The site considered here poses a problem of mixed chemistry. It lies on the anaerobic benzoate catabolism transcriptional regulator from Haemophilus, where helices and loops set acidic side chains among threonines and hydrophobic residues. A binder has to cover the nonpolar surface without depriving the neighbouring carboxylates of water or polar partners.

Target sequence: MNNVKQSAHKQRYIFAKNMRKVRRWKDISQETLALTAGVSRTYIGEVERGERAVSIDIMGKIADTLEIELFELLKEEFDKNFL

Starting antibody Fv: VH: EVQLVESGGGLIQPGGSLRLSCAASGLTLRYYFMHWVRQAPGKGLEWVSVLRTSGDTNYADSVKGRFTISRNNSKNTLYLQMNSLRAEDTAIYYCARGHLHGLDSWGQGTLVTVSS VL: DIQMTQSPSSVSASVGDRVTITCRASQGIDIAVAWYQQKPGKAPQLLIYANRILQSGVPPRFSGSGSGTDFTLTITSLQPEDFASYYCQQSTYNYAYTFGGGTKVEIK

A model of the two together, with the target as the first chain:
């Protein structure tokens, strides 16, 4: 178990959920996203499961690769605004 | 199969206006950064504009204030409104889809000629 | 805006030769480089995205390398169908997706 028991800020889980939705909507595998963002596939999986305290720099790389604004990935009501 | 088809090119005098269209099939435009890229006869590629998924837009300095990129989501069509046209705007204009740090789908292009 | 300085502007080579084309970005762009091939009278086609990943259908004789500011497209065994113009493009989060000036590869 690589997760700590301390509470994480809700934005970690909002980002993880929205990132996964955009990735899947665009038919991008975790492996392809990792390669094009310059991170490991394992790292992407952990981020999408909310298991990693991801840095703002890595969040930025993910947003760049998905061609979506980082602020969009941090909105609670992403589905309503994006779709 | 993704297809992008440009139209609306033609001959126009300096100072005139023209609207290019890019009809898309096999993709929903509003989910992708969409681009216009031009190529003057015998010259290289020049990026012109991007319409981002947020609706925000960016332009090359050479066209700022004269060109407007937009889309109609219900028609799945991208537009480039070109005003105050100059001779140096003469080019083939391509629309292209942004994906994974590349323009992975391109239209066939439409020729715009600006001359007296 | 980030400028992409591409060299050489043209190269003449024989079938089987190794051809190297370079692009230099005016500031760091990490891996946000794409390479395109354009044959006469045709739209450009994506060869390589994210610096070194080959687009589907692109032969393995094409490769991309570099990082930061200096990037290279290499064709390891030039074929007759590789006669074309080649362009680099940066796609950093500055939203100004500038192209290099292009390289015309001519077959001797």
């Amino acid at each position: 178990m690589n997760n700590v028991k301390q509470s994480a800020h809700k934005q970690r889980y909002i980002f993880a959920k929205n990132m996964r939705k955009v990735r899947r909507w665009k038919d991008i595998s975790q492996e392809t996203l990792a390669l094009t963002a310059g991170v490991s596939r394992t790292y992407i999986g952990e981020v999408e499961r909310g298991e990693r305290a991801v840095s703002i720099d890595i969040m930025g790389k993910i947003a760049d690769t998905l061609e979506i604004e980082l602020f969009e990935l941090l909105k609670e009501e992403f589905d309503k605004n994006f779709l | 199969e993704v297809q992008l088809v440009e139209s609306g090119g033609g001959l126009i005098q300096p100072g005139g206006s023209l609207r290019l269209s890019c009809a898309a099939s096999g993709l929903t435009l509003r989910y992708y950064f969409m681009h216009w890229v031009r190529q003057a006869p015998g010259k290289g590629l020049e990026w012109v504009s991007v319409l981002r998924t947020s609706g925000d837009t960016n332009y090359a300095d050479s066209v700022k204030g004269r060109f407007t990129i937009s889309r109609n989501n219900s028609k799945n069509t991208l537009y480039l409104q070109m005003n105050s046209l100059r001779a140096e705007d003469t080019a083939i204009y391509y629309c292209a889809r942004g994906h994974l740090h590349g323009l992975d789908s391109w239209g066939q292009g439409t020729l715009v000629t600006v001359s007296s | 805006d980030i400028q992409m300085t591409q060299s050489p502007s043209s190269v003449s080579a024989s079938v089987g030769d190794r051809v190297t084309i370079t692009c230099r970005a005016s500031q760091g762009i990490d891996i946000a480089v794409a390479w395109y091939q354009q044959k006469p009278g045709k739209a450009p086609q994506l060869l390589i995205y994210a610096n070194r990943i080959l687009q589907s259908g692109v032969p393995p004789r094409f490769s991309g390398s570099g990082s930061g500011t200096d990037f290279t497209l290499t064709i390891t065994s030039l074929q007759p169908e590789d006669f074309a113009s080649y362009y680099c493009q940066q796609s950093t989060y500055n939203y100004a997706y500038t192209f290099g000036g292009g390289t015309k590869v001519e077959i001797k």

Numbering is sequential along each chain. Binder residues are marked heavy or light, and unmarked residues belong to the target. All structures are computer models, and all effects on binding are predicted from them, not measured. Each round is compared with the working design, the best sequence up to that point.

## Round 1: light 53

The first swap is light isoleucine 53 to leucine, at a CDR-L2 position resting against Leu35. Computed binding is essentially unchanged, and the swap is not kept. Leucine reaches both Leu35 and Thr36, so the two isomers appear to offer equivalent nonpolar cover.

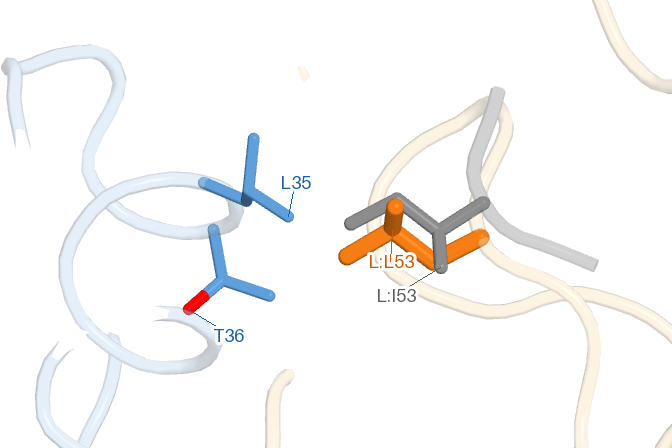
Light isoleucine 53 to leucine beside Leu35 and Thr36, with the old side chain gray, the new one orange and the target residues blue. Only one of the repeated predictions is pictured each time, with dashes for its possible hydrogen bonds; the discussion ignores those that don't recur across predictions.

## Round 2: heavy 30

Heavy arginine 30 to methionine alters a CDR-H1 residue that lies against Leu83 and hydrogen-bonds to the backbone of Phe82 and Leu83. The variant is predicted to bind about as well, and arginine stays. Methionine only grazes Asn81, which suggests that the lost bonds add little, perhaps because water competes for them.

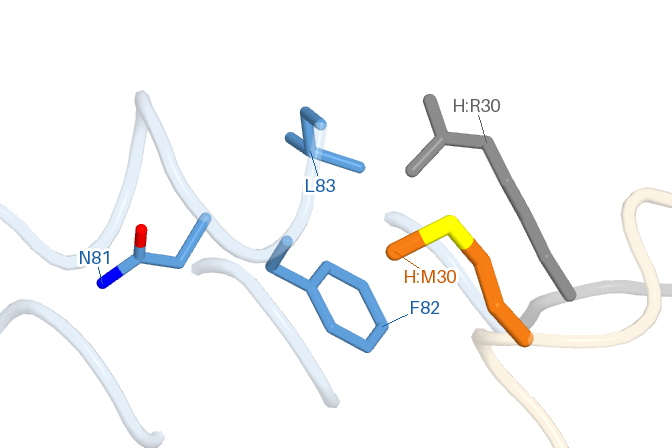
Heavy arginine 30 to methionine, with Asn81, Phe82 and Leu83.

## Round 3: heavy 31

Heavy tyrosine 31 to phenylalanine removes the hydroxyl from a ring that contacts Trp25, Phe82 and Leu83, while the residue's backbone bonds to Lys26. No appreciable change in affinity is predicted, so tyrosine remains. Phenylalanine keeps all these partners except Leu83, and the hydroxyl seems dispensable.

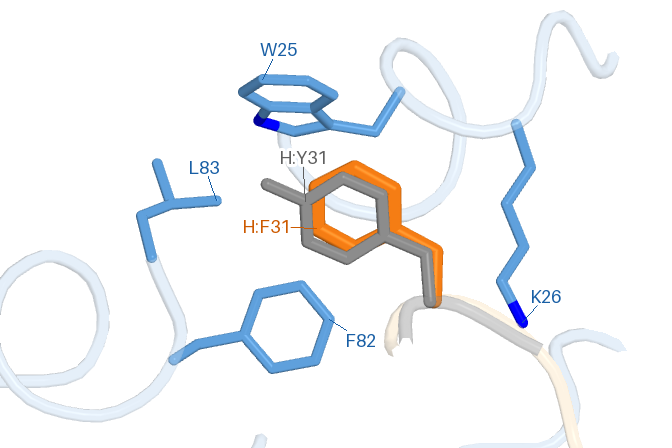
Heavy tyrosine 31 to phenylalanine, with Trp25, Lys26, Phe82 and Leu83.

## Round 4: light 53

Light isoleucine 53 to threonine puts a smaller, polar residue at the Leu35 contact. Computed binding holds level, and the working design stands. Threonine merely brushes Thr36. Taken with the leucine result, this implies that the position contributes little.

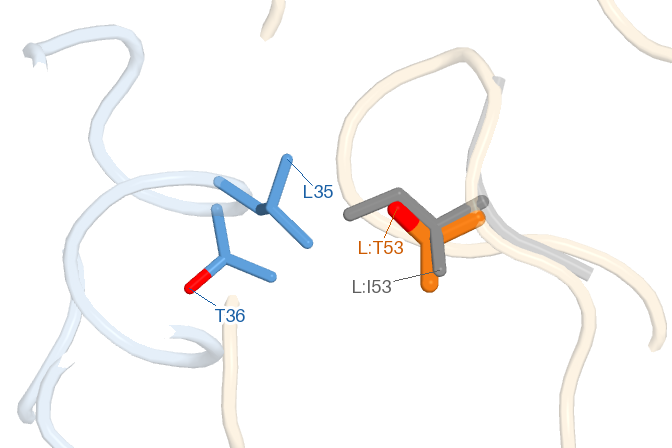
Light isoleucine 53 to threonine, near Leu35 and Thr36.

## Round 5: heavy 101

Heavy histidine 101 to asparagine replaces a CDR-H3 residue that sits against Asp64 and Thr65 and hydrogen-bonds to the latter. The prediction is neutral, and histidine is retained. Asparagine only skims Asp64, Thr65 and Glu67, and light Tyr49 leaves Thr36. New hydrogen bonds from heavy Arg30 and heavy Tyr31 to the backbone of Asn81 and Phe82, respectively, may compensate.

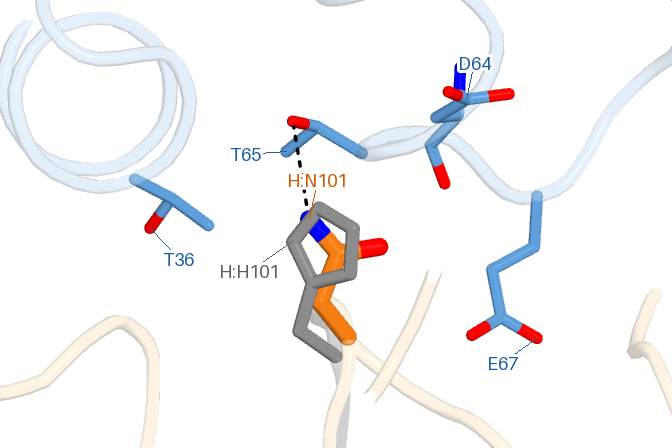
Heavy histidine 101 to asparagine, with Thr36, Asp64, Thr65 and Glu67.

## Round 6: heavy 54, 98 and 101

This round combines heavy serine 54 to lysine, heavy glycine 98 to histidine and heavy histidine 101 to aspartate. The serine contacts Glu69, the glycine grazes Glu67, and the original histidine meets Asp64 and Thr65. A large predicted loss follows, and the set is discarded. The variant cannot be placed reliably on the target. Aspartate near Asp64 could be repelled, and a ring replacing glycine could crowd the loop, but no single cause is isolated.

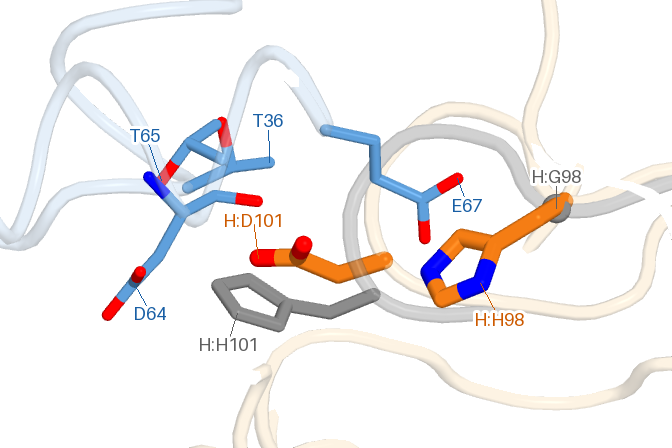
Heavy histidine 101 to aspartate and heavy glycine 98 to histidine, overlaid on the working design's pose with Thr36, Asp64, Thr65 and Glu67.

## Round 7: heavy 100, light 50 and 93

The swaps are heavy leucine 100 to lysine, light alanine 50 to glycine and light tyrosine 93 to phenylalanine. The leucine covers Ile28, Thr32 and Thr36, the alanine meets Thr36, and the tyrosine meets Asp64. The variant is predicted to bind more weakly and is dropped. Lysine retains only Ile28, and both light-chain contacts become marginal. Thinner packing plausibly outweighs the contacts gained with Glu69, Asn81 and Phe82, although each swap's share is unknown.

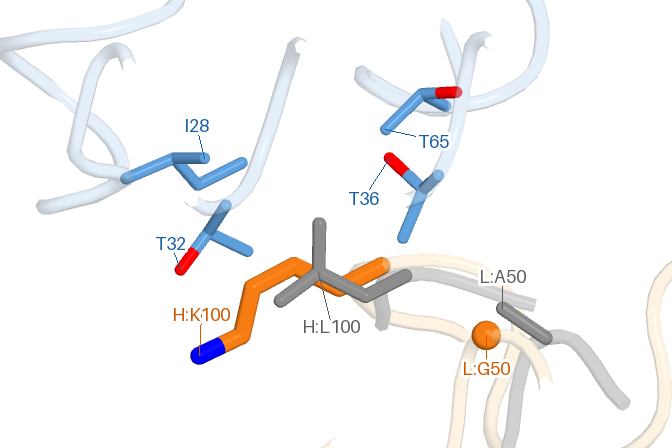
Heavy leucine 100 to lysine and light alanine 50 to glycine, with Ile28, Thr32, Thr36 and Thr65.

## Round 8: heavy 31

Heavy tyrosine 31 to arginine exchanges the ring lying on Trp25, Phe82 and Leu83 for a long cationic side chain. Computed binding goes up, and the variant becomes the working design. Arginine keeps the Trp25 contact and the backbone bond to Lys26, and it hydrogen-bonds to the Phe82 backbone. Heavy Arg30 now engages Asn81 and Phe82, heavy Arg52 trades its Glu69 salt bridge for packing, and heavy Leu100 leaves Thr32. Arginine probably suits this spot because it can both lie against an indole and donate a bond to a carbonyl.

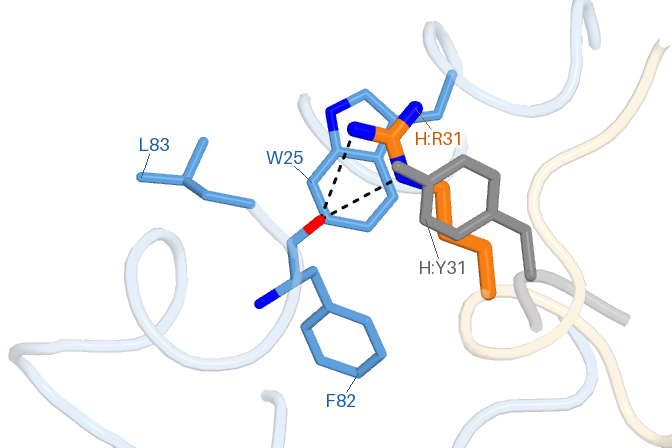
Heavy tyrosine 31 to arginine, with Trp25, Phe82 and Leu83.

## Round 9: heavy 53

Heavy threonine 53 to glycine strips the side chain from a CDR-H2 residue that hydrogen-bonds to Glu72 and touches Phe82. The swap is expected to reduce affinity and is not adopted. Glycine has only a faint contact with Glu69, and CDR-H3 loses its backbone bonds to Glu67, although contacts form with Thr36, Lys61 and Thr65. The missing side chain and a more flexible loop are likely causes.

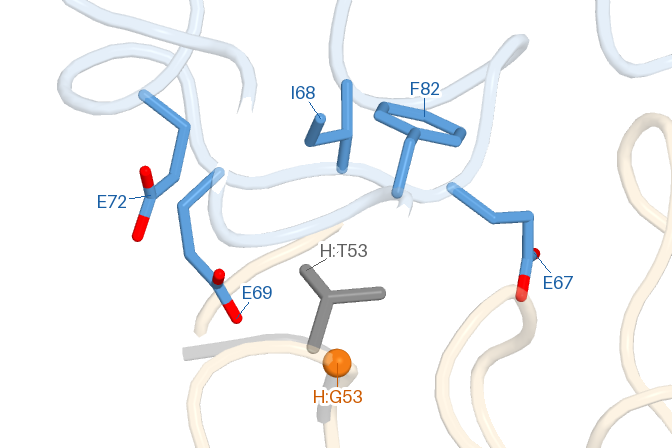
Heavy threonine 53 to glycine, with Glu67, Glu69, Glu72 and Phe82.

## Round 10: heavy 30, 56 and 100

Heavy arginine 30 to threonine accompanies heavy aspartate 56 to glutamate and heavy leucine 100 to asparagine. In the working design, the arginine engages Asn81 and Phe82, the aspartate sits near the similarly charged Glu69, and the leucine covers Ile28 and Thr65. Computed binding goes down sharply, and none is kept. No dependable bound arrangement emerges, so contacts cannot explain the result. A polar amide beside Ile28 and a longer acid near Glu69 are both possible liabilities.

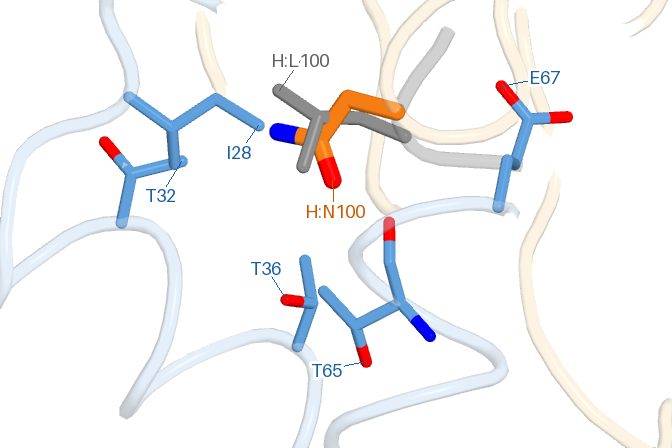
Heavy leucine 100 to asparagine, with Ile28, Thr32, Thr36, Thr65 and Glu67.

## Round 11: heavy 33

Heavy phenylalanine 33 to tyrosine adds a hydroxyl to the ring spanning Glu67, Ile68 and Glu69. The variant is predicted to bind more tightly and is carried forward. Tyrosine covers the same residues, while light Ile31 loses Thr36. The contacts do not explain the gain, though a hydroxyl plausibly suits such acidic surroundings.

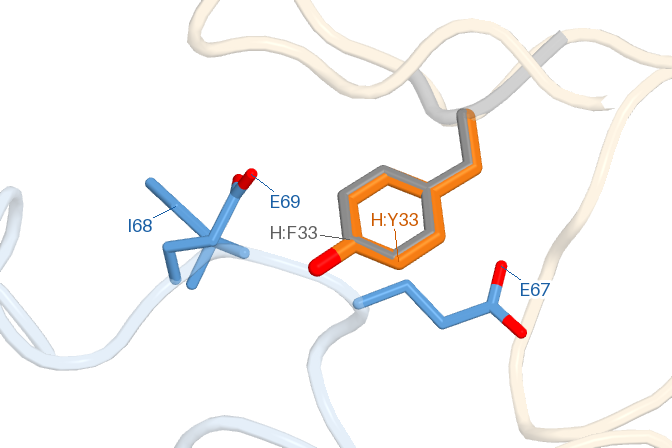
Heavy phenylalanine 33 to tyrosine, with Glu67, Ile68 and Glu69.

## Round 12: heavy 99 and 102, light 52

Here heavy histidine 99 to leucine joins heavy glycine 102 to serine and light arginine 52 to lysine. The histidine contacts Lys26 and Ile28 and bonds through its backbone to Glu67, the glycine brushes Glu67, and the arginine brushes Leu35. The result is a predicted gain, and all three enter the working design. Leucine keeps Lys26 and the backbone bond, serine still only grazes Glu67, and lysine finds no lasting partner. Elsewhere, heavy Arg52 recovers its Glu69 salt bridge, heavy Arg31 settles against Phe82 and heavy Leu100 against Thr36, while hydrogen bonds to Glu72 disappear. The benefit may come from this wider adjustment and cannot be assigned to one swap.

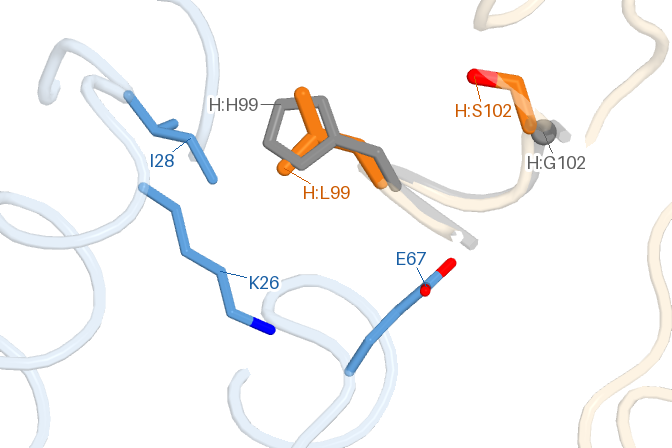
Heavy histidine 99 to leucine and heavy glycine 102 to serine, with Lys26, Ile28 and Glu67.

## Round 13: light 32, 51 and 94

Light alanine 32 to histidine, light asparagine 51 to alanine and light asparagine 94 to glycine all affect residues without persistent target contacts. Predicted affinity is about the same, and the set is left behind. Only the histidine reaches the target, faintly, at Thr36. A restored bond to Glu72 may offset contacts lost at Glu69 and Thr36.

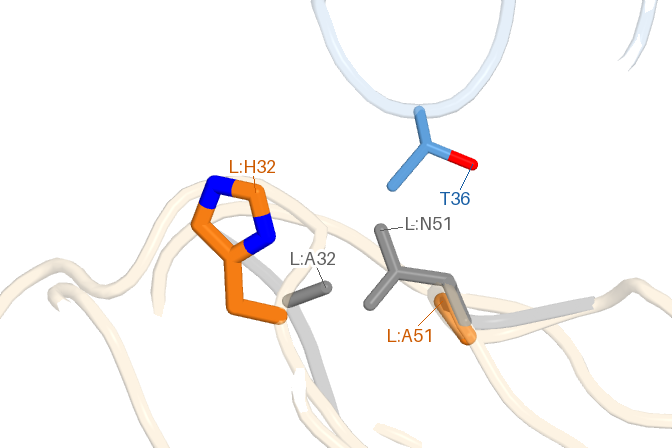
Light alanine 32 to histidine and light asparagine 51 to alanine, with Thr36.

## Round 14: heavy 31 and 99, light 49

This variant carries heavy arginine 31 to leucine, heavy leucine 99 to glutamate and light tyrosine 49 to leucine. The arginine engages Trp25, Lys26 and Phe82, heavy Leu99 meets Lys26 and Glu67, and the framework tyrosine rests on Thr32. The variant is predicted to bind far worse and is rejected. Heavy Leu31 preserves the packing but loses the bond to the Phe82 backbone, and light Leu49 scarcely reaches Thr32 and Thr36. Heavy Glu99 shifts to Ile28 with its backbone still bonded to Glu67. Charge repulsion, the missing bond and reduced packing could each contribute.

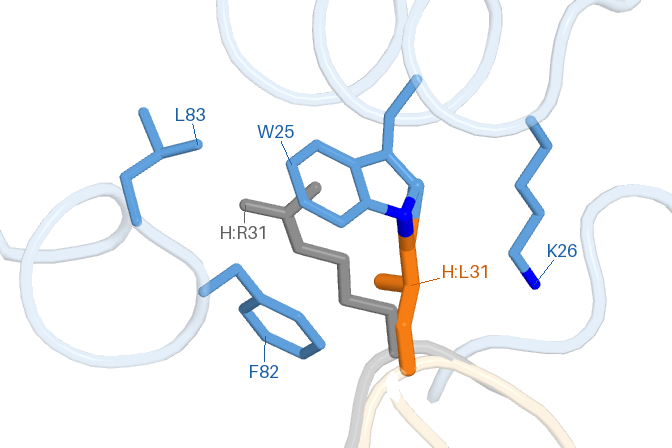
Heavy arginine 31 to leucine, with Trp25, Lys26, Phe82 and Leu83.

## Round 15: light 94

Light asparagine 94 to glycine now appears alone, at a position with no stable target partner. Computed binding hardly moves, and asparagine stays. Glycine likewise finds no partner. Light Tyr95 releases Asp64 and Glu67 while heavy Thr53 bonds to Glu72, changes that may cancel.

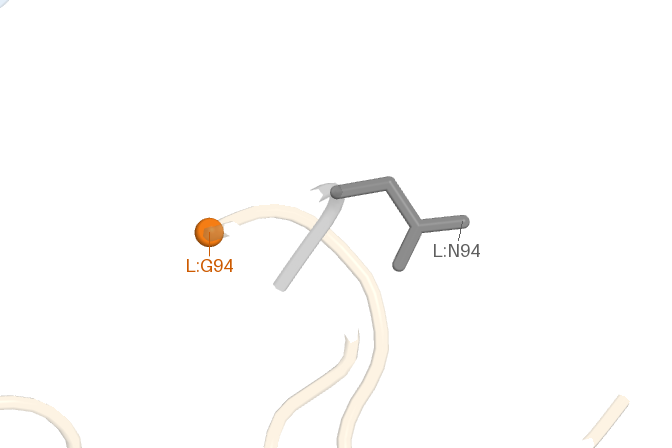
Light asparagine 94 to glycine, with no target residue near enough to draw.

## The resulting design

The best design overall is that of round 12, which is predicted to bind far more tightly than the start. It carries heavy Arg31, heavy Tyr33, heavy Leu99, heavy Ser102 and light Lys52.

Final sequence: VH: EVQLVESGGGLIQPGGSLRLSCAASGLTLRRYYMHWVRQAPGKGLEWVSVLRTSGDTNYADSVKGRFTISRNNSKNTLYLQMNSLRAEDTAIYYCARGLLHSLDSWGQGTLVTVSS VL: DIQMTQSPSSVSASVGDRVTITCRASQGIDIAVAWYQQKPGKAPQLLIYANKILQSGVPPRFSGSGSGTDFTLTITSLQPEDFASYYCQQSTYNYAYTFGGGTKVEIK

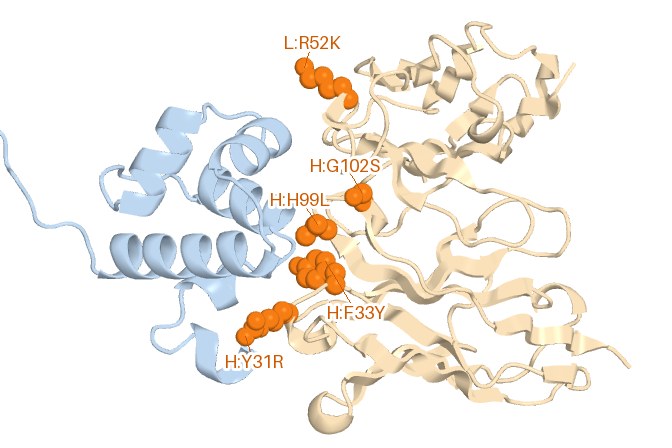
The final complex, with the target pale blue, the binder pale orange and the side chains that differ from the start as orange spheres.

The predictions favor an interface led by the heavy chain. The clearest preferences are for side chains that combine packing with hydrogen bonding: arginine at heavy 31 against Trp25 and Phe82, and tyrosine at heavy 33 along the acidic loop, where it bonds to Glu69 in the final model. At heavy 53, beside Phe82, threonine is preferred to glycine. Heavy Arg52 and heavy Ser54 give Glu69 further polar partners, while leucines at heavy 99 and 100 cover Lys26, Ile28 and Thr36, though none of these is tested alone. Heavy 30, heavy 101, light 53 and light 94 tolerate the single swaps tried. On the weaker evidence of combined swaps, the predictions favor keeping acids out of CDR-H3 near Asp64 and Glu67, avoiding polar or charged residues at heavy 100, and preserving the light chain's cover of Thr32 and Thr36.